The target is an N-acetyltransferase family protein.

Target sequence: MTQGSVFIAENNGVVVGFANGGRERSGKYKSFDGELYSIYLLDEYQGMGFGKQLFMAVVEELKRLQFNSFLVLVLKDNQARSFYESMGARHVDSIEVDIAGKKLTELVYGWEHINGHI

Starting minibinder: EEIEEEEVTEEEIEEVLAEYGYDYEELEGNLEAALEFRRENFPRLVALAEPRRREDVRAQLAILVAMLKSASSSGSGPRIRRLILRRR

A model of the two together, with the target as the first chain:
């Protein structure tokens, strides 16, 4: 069951980014209650704090759902890896995924104690 | 302090997508088609996390439709608001 609480970042009436999250859905990571499903920004609005604001909105949603841990999946070559590391994420796993016929490496980053560090 | 909420219905998503020549049911049922729709129509969006499950597609389409419909805001500076997706 997906309970889509979607957060939208706006600047002067223009939507500049969005994020959502919820319950961890794969069942493979029993130590992690929640999941950051998506986060997107318009490229010209990067480096202005919007990513952190969207991230924190999802974290607050996960806390309201009584979750104390969550993960995010990010492709190995995604520049957001450093963003997640700066927010205190720990590398948990690496998995192989098939996207459009190509095998890519996806990293699992996690936060084990969101009330303690975020 | 309350986060402002807005509702989006599947009917609204379907109507806007049709205006751009896209079939909501086709996109909603096909993750690759939905991702291609985003890349073609929102090339400046950068994914910090990109969903890979079919059940994520409806939320993604709701967001992209909200971006297409852009509305002016009376506030200045950044705001965070919640989007509520409602089924028919």
């Amino acid at each position: 069951m997906t309970q889509g609480s979607v957060f939208i970042a706006e600047n002067n009436g223009v939507v500049v980014g969005f994020a959502n999250g919820g319950r961890e859905r794969s069942g493979k990571y029993k130590s992690f209650d929640g999941e950051l499903y998506s986060i997107y920004l318009l490229d010209e609005y990067q480096g202005m704090g919007f990513g952190k604001q969207l991230f924190m909105a999802v974290v607050e949603e996960l806390k309201r759902l009584q979750f104390n841990s969550f993960l995010v999946l990010v492709l190995k070559d995604n520049q957001a890896r450093s963003f997640y590391e700066s927010m205190g994420a720990r590398h948990v796993d690496s998995i192989e995924v098939d996207i459009a016929g190509k095998k890519l490496t996806e990293l699992v980053y996690g936060w084990e104690h969101i009330n303690g560090h975020i | 302090e309350e986060i402002e909420e807005e509702e989006v219905t599947e009917e609204e998503i379907e109507e806007v997508l049709a205006e751009y020549g896209y079939d909501y049911e086709e996109l909603e049922g096909n993750l690759e088609a939905a991702l291609e729709f985003r890349r073609e129509n929102f090339p400046r969006l950068v994914a910090l996390a990109e969903p890979r499950r079919r059940e994520d597609v409806r939320a993604q389409l709701a967001i992209l439709v909200a971006m297409l419909k852009s509305a002016s805001s009376s506030g200045s500076g950044p705001r965070i608001r919640r989007l509520i997706l409602r089924r028919r």

All structures and binding outcomes here are computer predictions, not measurements.

## Round 1: A49V

Binder A49, in strand 2, rests against target S38 and forms a backbone hydrogen bond with target I39. What happens to predicted binding with A49V is that it goes down, so the starting design remains the template.

The valine additionally reaches target L36, V72 and Y84, but binder R52 and R53 lose contacts, including a salt bridge to target E35. The branched side chain may push their loop out of position.

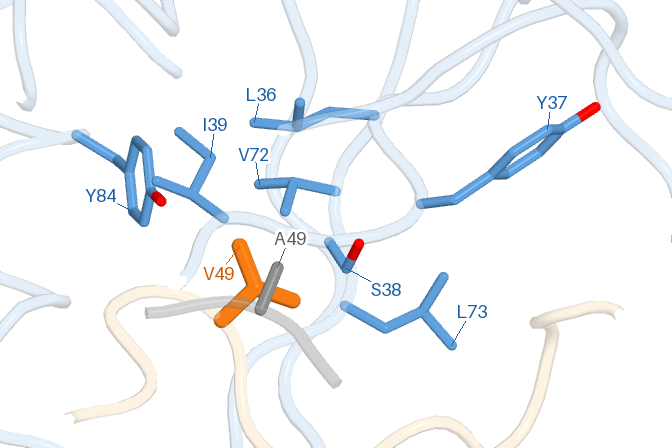
A49V, with the old side chain in gray, the new one in orange and target residues including L36, S38, I39 and Y84 in blue. Throughout, dashed lines are the polar contacts of just the one model drawn; the text counts only contacts that most of the models share.

## Round 2: R82K

In strand 3, binder R82 hydrogen bonds to target S5, lies against F7 and forms a salt bridge with E61, near the target's like-charged R64. The predicted affinity with R82K roughly equals that of the template, which keeps its arginine.

Lysine drops the S5 bond but retains F7 and E61, suggesting that either long, positive side chain will do.

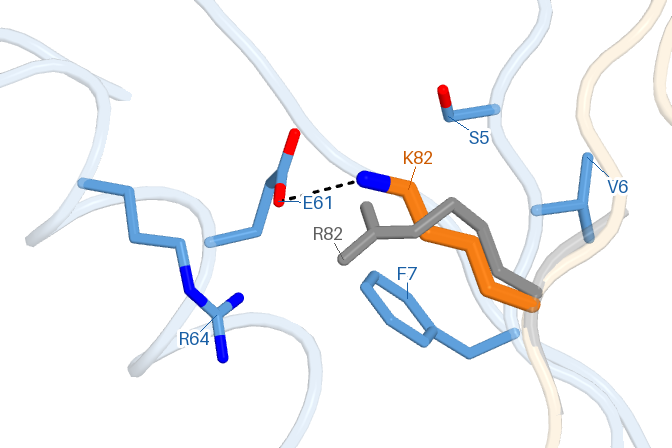
R82K beside target S5, F7, E61 and R64.

## Round 3: L48F and Q60F

Binder L48, in strand 2, sits among target I39, A80 and F83, while binder Q60, in helix 4, only grazes target Y40. With L48F and Q60F, the binder's modelled hold on the target tightens, and the double mutant becomes the template.

F48 keeps the leucine's contacts and adds target L41 and Q46. F60 lies against target F18 and Y40, and binder E50 gains a hydrogen bond to that tyrosine. Both rings plausibly bury more nonpolar surface, though this round cannot divide the credit.

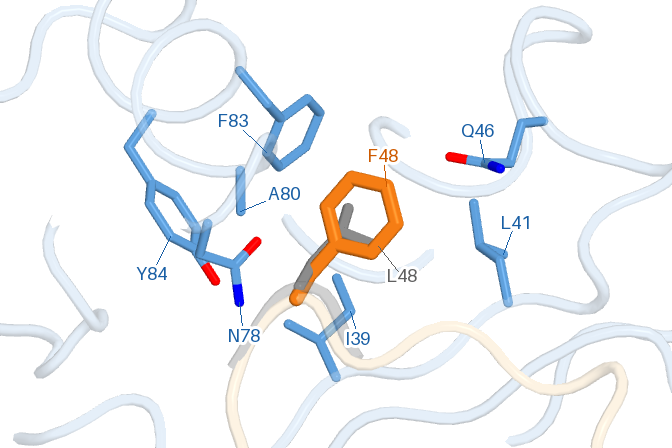
L48F among target I39, L41, Q46, A80 and F83.

## Round 4: F48I and D56R

Binder F48 occupies the pocket around target I39 and F83, and binder D56, in helix 4, forms a salt bridge with target R25. Here's the takeaway for F48I with D56R: predicted binding deteriorates, and neither is kept.

I48 stays in the pocket but no longer reaches target Q46. R56 finds target E35 and Y37, yet puts a positive charge beside R25. The lost ring, the charge reversal or both could be responsible.

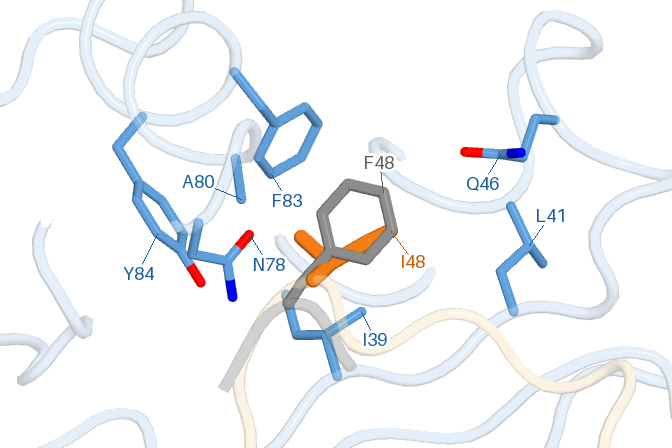
F48I among target I39, L41, Q46, F83 and Y84.

## Round 5: F60E

Binder F60 covers the aromatic pair of target F18 and Y40. In mutant F60E, computed target binding is diminished, so phenylalanine stays.

Glutamate still touches target Y40 and hydrogen bonds to it, but it gives up F18. Binder E50 loses its own bond to Y40, and binder E55 its salt bridge to target R25. This patch probably suits a nonpolar ring better than a carboxylate, which is costly to take out of water.

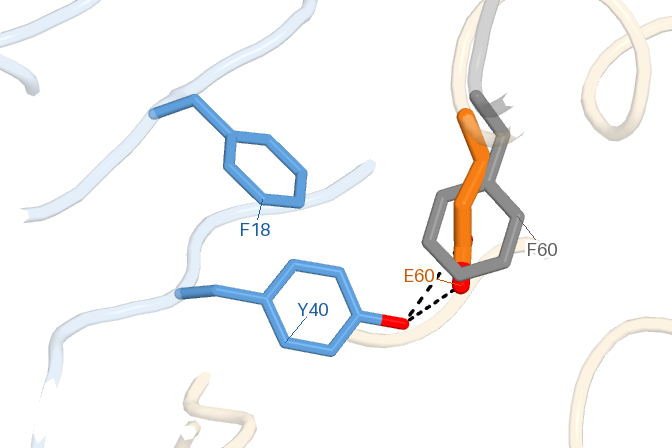
F60E facing target F18 and Y40.

## Round 6: M67S

Further along helix 4, binder M67 touches target V15 and F18. What happens to predicted binding with M67S is that it stays about level, and the template is unchanged.

Serine keeps only the V15 contact. The methionine's reach to target F18 seems dispensable, perhaps because other binder residues already cover that ring.

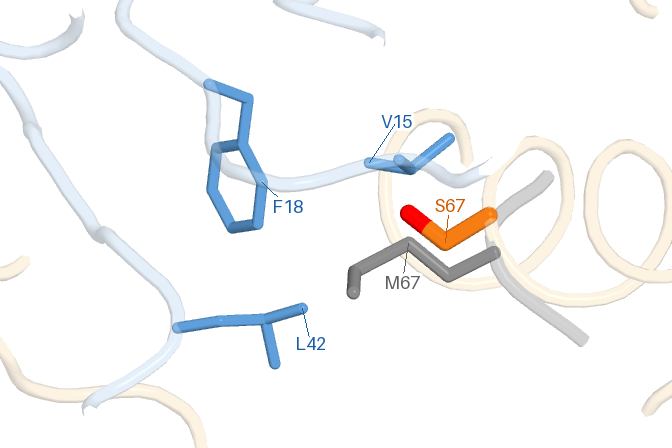
M67S near target V15, F18 and L42.

## Round 7: P78G

Binder P78, in the loop before strand 3, leans on target F50. The affinity expected from P78G about matches that of the template, so proline remains.

Glycine merely brushes target E10, N11 and F50. Apparently neither the proline's packing nor its rigidity contributes much.

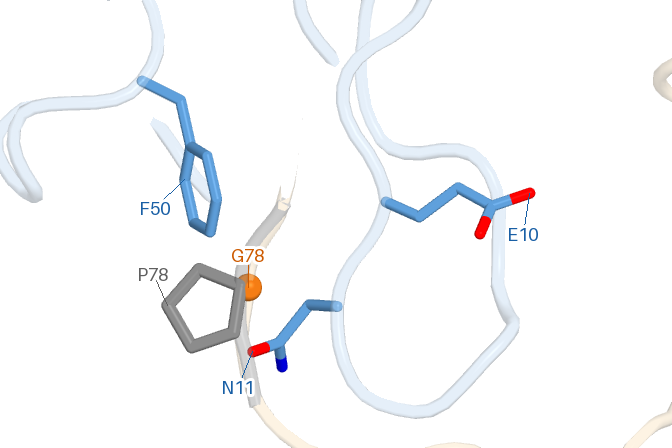
P78G near target E10, N11 and F50.

## Round 8: L45Q

Binder L45, in strand 2, nestles among target F18, Y40, L41 and L42. With L45Q, the predicted hold on the target loosens, and the mutation is dropped.

Glutamine makes only glancing contact with all four. A polar amide is likely a poor substitute for leucine in such a hydrophobic cluster.

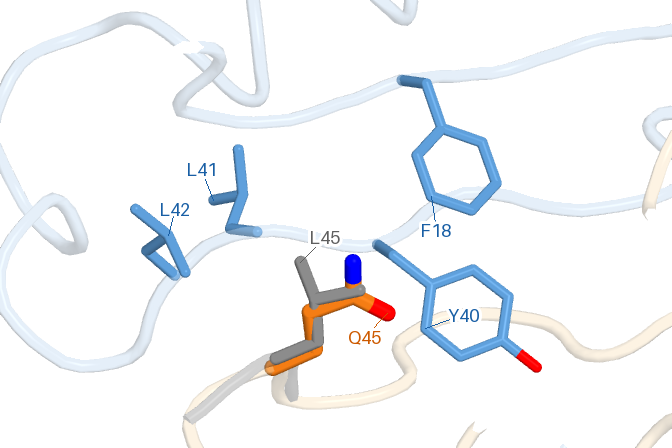
L45Q among target F18, Y40, L41 and L42.

## Round 9: D56Y and P78W

Binder D56 pairs with the charge of target R25, and binder P78 rests on target F50. The takeaway for D56Y with P78W is that predicted binding deteriorates sharply. The template keeps both original residues.

The binder cannot be placed reliably, so there are no new contacts to interpret. Since glycine is tolerated at 78, losing proline is an unlikely cause by itself. The added bulk and the missing salt bridge are both candidates.

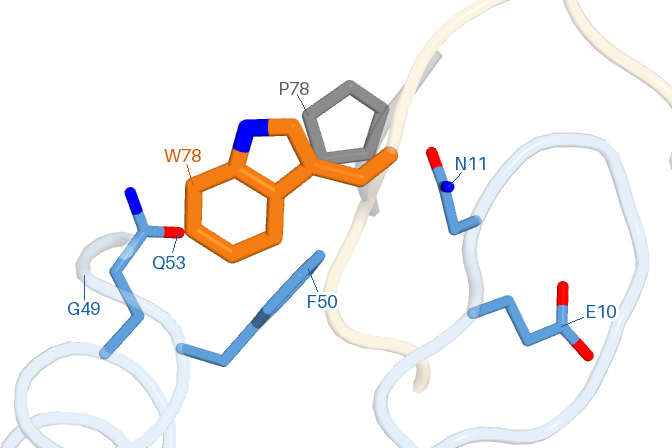
P78W with target E10, N11, F50 and Q53.

## Round 10: R53N

Binder R53, in the loop after strand 2, lies along target R25 and hydrogen bonds to its backbone, despite their like charges. Mutant R53N shows diminished binding in the model and is not carried forward.

Asparagine makes no lasting target contact, and binder P51 and E55 lose packing too. The long arginine's contacts appear to outweigh the repulsion.

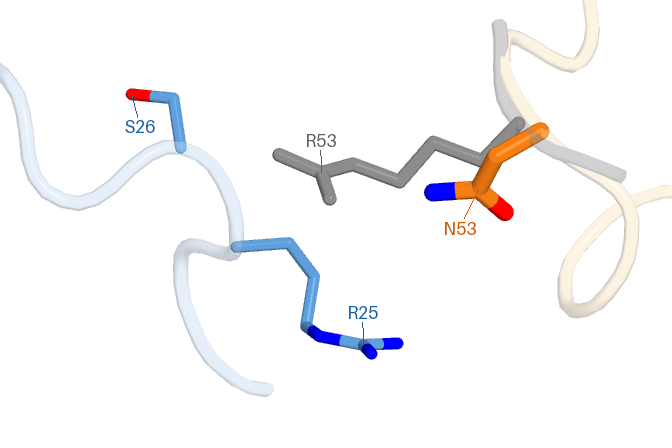
R53N beside target R25 and S26.

## Round 11: R81G

Binder R81, in strand 3, pairs its backbone with target I8, while its side chain lies against target E10 in a salt bridge. What happens to predicted binding with R81G is that it goes up, and G81 joins the template.

Glycine retains only the backbone bond. Elsewhere, binder M67 gains target L42, and binder S70 gains target V14 and a hydrogen bond to the V15 backbone. Removing the long side chain may let helix 4 settle closer, more than repaying the salt bridge.

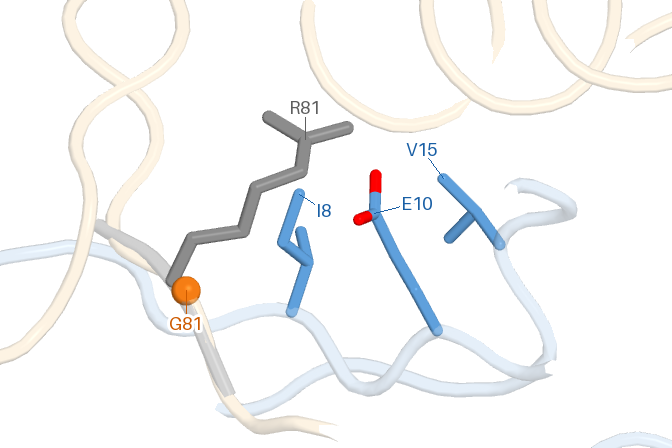
R81G near target I8, E10 and V15.

## Round 12: R44Y

Just before strand 2, binder R44 makes a backbone hydrogen bond with target D43 and a salt bridge with target E44. The computed affinity conferred by R44Y trails that of the template, so arginine stays.

Tyrosine preserves the backbone bond but offers nothing in place of the salt bridge. This acidic target loop probably favors a positive partner.

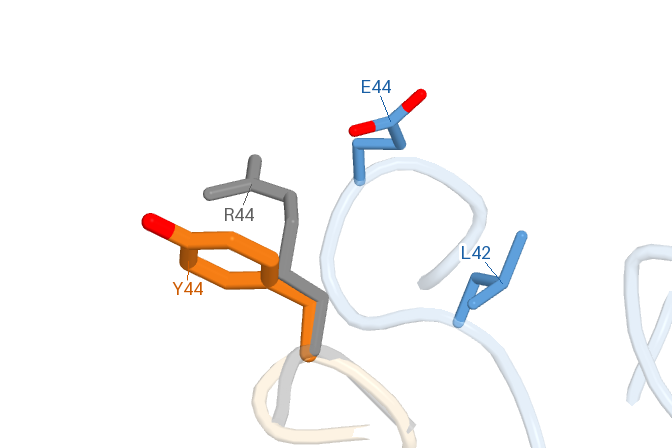
R44Y beside target L42 and E44.

## Round 13: L83W

Binder L83, in strand 3, meets target V6 through both backbone and side chain. With L83W, the binder's modelled hold loosens, and leucine is retained.

Tryptophan keeps the backbone bond but shifts its packing to target I8 and V15. Binder L45, M67 and S70 lose contact with target F18, L42 and V14, respectively, so the large ring may be crowding helix 4 and its surroundings.

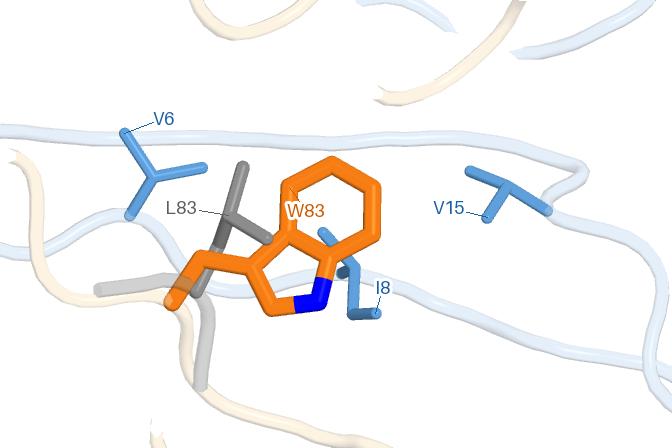
L83W near target V6, I8 and V15.

## Round 14: F48L

Binder F48 touches target I39, Q46, A80 and F83, and F48L restores the starting residue while leaving F60 in place. Here's the takeaway: predicted binding deteriorates, so F48 stays.

Leucine keeps the backbone's hydrogen bonds to target I39 and Y84 but falls short of Q46, as isoleucine does. This isolates a benefit from the phenylalanine at 48, probably because it fills the pocket more completely.

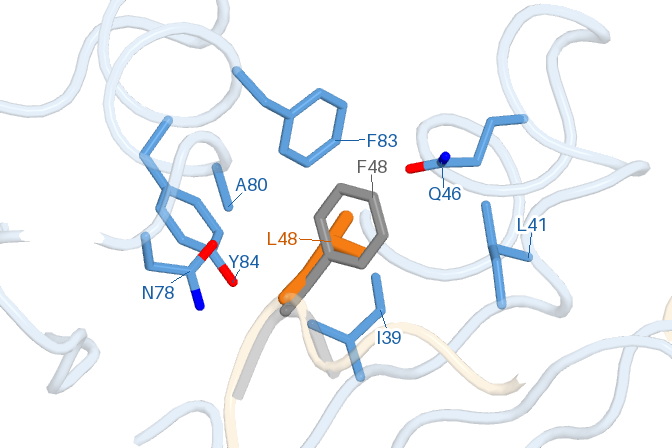
F48L among target I39, Q46, A80, F83 and Y84.

## Round 15: S70D and L83M

Binder S70, in helix 4, touches target V14 and V15 and hydrogen bonds to the latter's backbone, while binder L83 rests on target V6. In the S70D and L83M double mutant, predicted binding is essentially preserved. Neither mutation is adopted.

D70 has no stable target contact. M83 keeps its backbone bond and moves its side chain to target I8, and binder L85 gains a backbone bond with target G4. Gains along the strand may offset losses at the helix, or both may be minor.

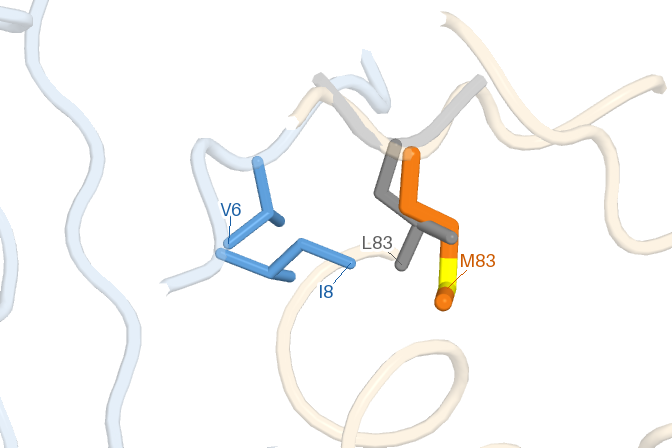
L83M beside target V6 and I8.

## Round 16: I63G

Binder I63, in helix 4, sits against target V6 and F18. What happens to predicted binding with I63G is that it goes up by a large margin, making this the new template.

Glycine hardly reaches either residue. Binder M67 gains target V16 and binder L83 regains target I8, while binder L45 and P51 each lose a contact. Removing bulk might let the helix seat more comfortably, but these modest shifts do not explain so large a gain, especially as glycine usually destabilizes helices.

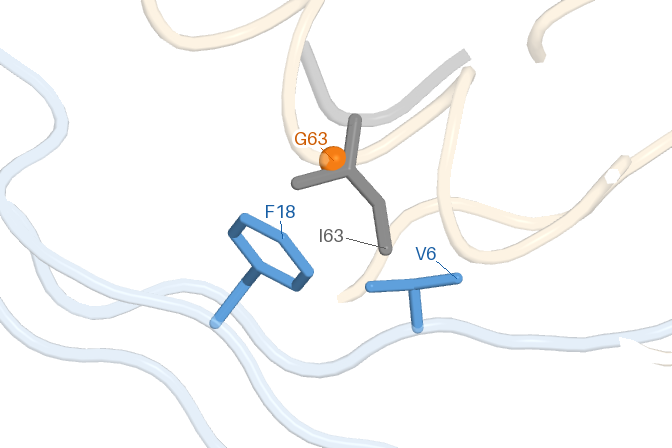
I63G facing target V6 and F18.

## Round 17: L83I

Binder L83 now contacts both target V6 and I8. The affinity predicted for L83I is about equal to that of the template, which keeps leucine.

Isoleucine retains the backbone bond and the I8 contact. Like methionine, it gives up side-chain packing with target V6 at no evident cost, which points to size as the likelier problem with tryptophan.

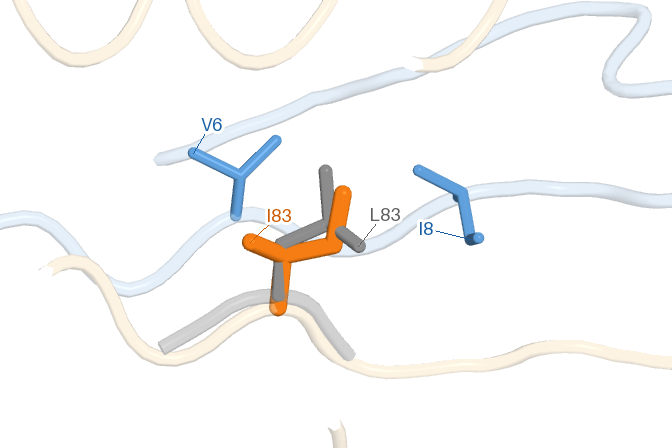
L83I beside target V6 and I8.

## Round 18: R53I and G75Y

Binder R53 lies along target R25, and binder G75, in the loop after helix 4, forms a backbone hydrogen bond with target N12. With R53I and G75Y, the predicted hold loosens greatly, and both are discarded.

Neither new residue keeps a steady target contact, and binder S73 loses target G13. Shortening R53 is already unfavorable in round 10, and tyrosine may disrupt a loop shape that depends on glycine, but their shares cannot be separated.

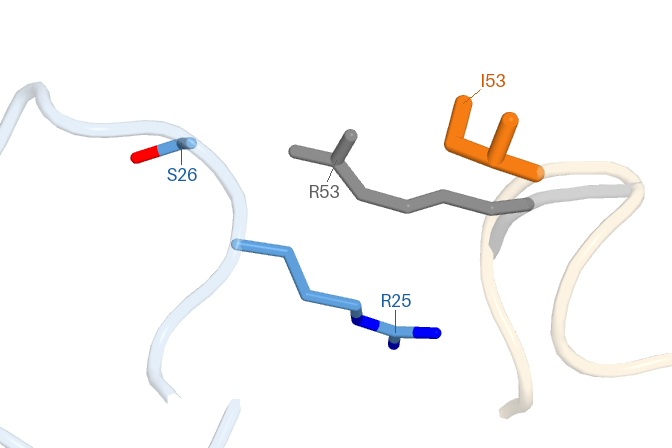
R53I beside target R25 and S26.

## What this target wants from a binder

The best design is the round 16 template, carrying L48F, Q60F, I63G and R81G. It is predicted to bind far better than the starting design, with a confidently modelled interface.

Final sequence: EEIEEEEVTEEEIEEVLAEYGYDYEELEGNLEAALEFRRENFPRLVAFAEPRRREDVRAFLAGLVAMLKSASSSGSGPRIGRLILRRR

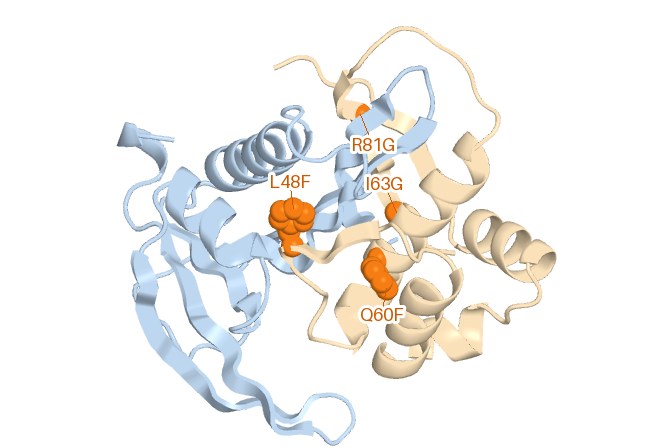
The whole final complex, with the target in pale blue, the binder in pale orange and the side chains that differ from the start as orange spheres.

The predictions favor a binder that pairs two strands with the target's backbone: strand 2 along target I39 and L41, and strand 3 along target G4, V6, I8 and E10. On that frame, they favor hydrophobic leucine at binder position 45, phenylalanine at 48 for the pocket around target I39 and F83, and a ring at binder position 60 over target F18 and Y40.

Around this core, the preferred binder residues are a positive R44 facing target E44 and a long R53 along target R25. An acidic binder D56 also looks worth keeping, as does G75, although both are only mutated alongside another position.

Small residues are favored at binder positions 49, 63 and 81, and a medium-sized hydrophobic one at 83, while 67, 78 and 82 tolerate the single mutations tried. The predictions argue against polar replacements at 45 or 60, smaller aliphatic residues at 48, and extra bulk at 49 or 83, where new local contacts come with losses elsewhere in the interface.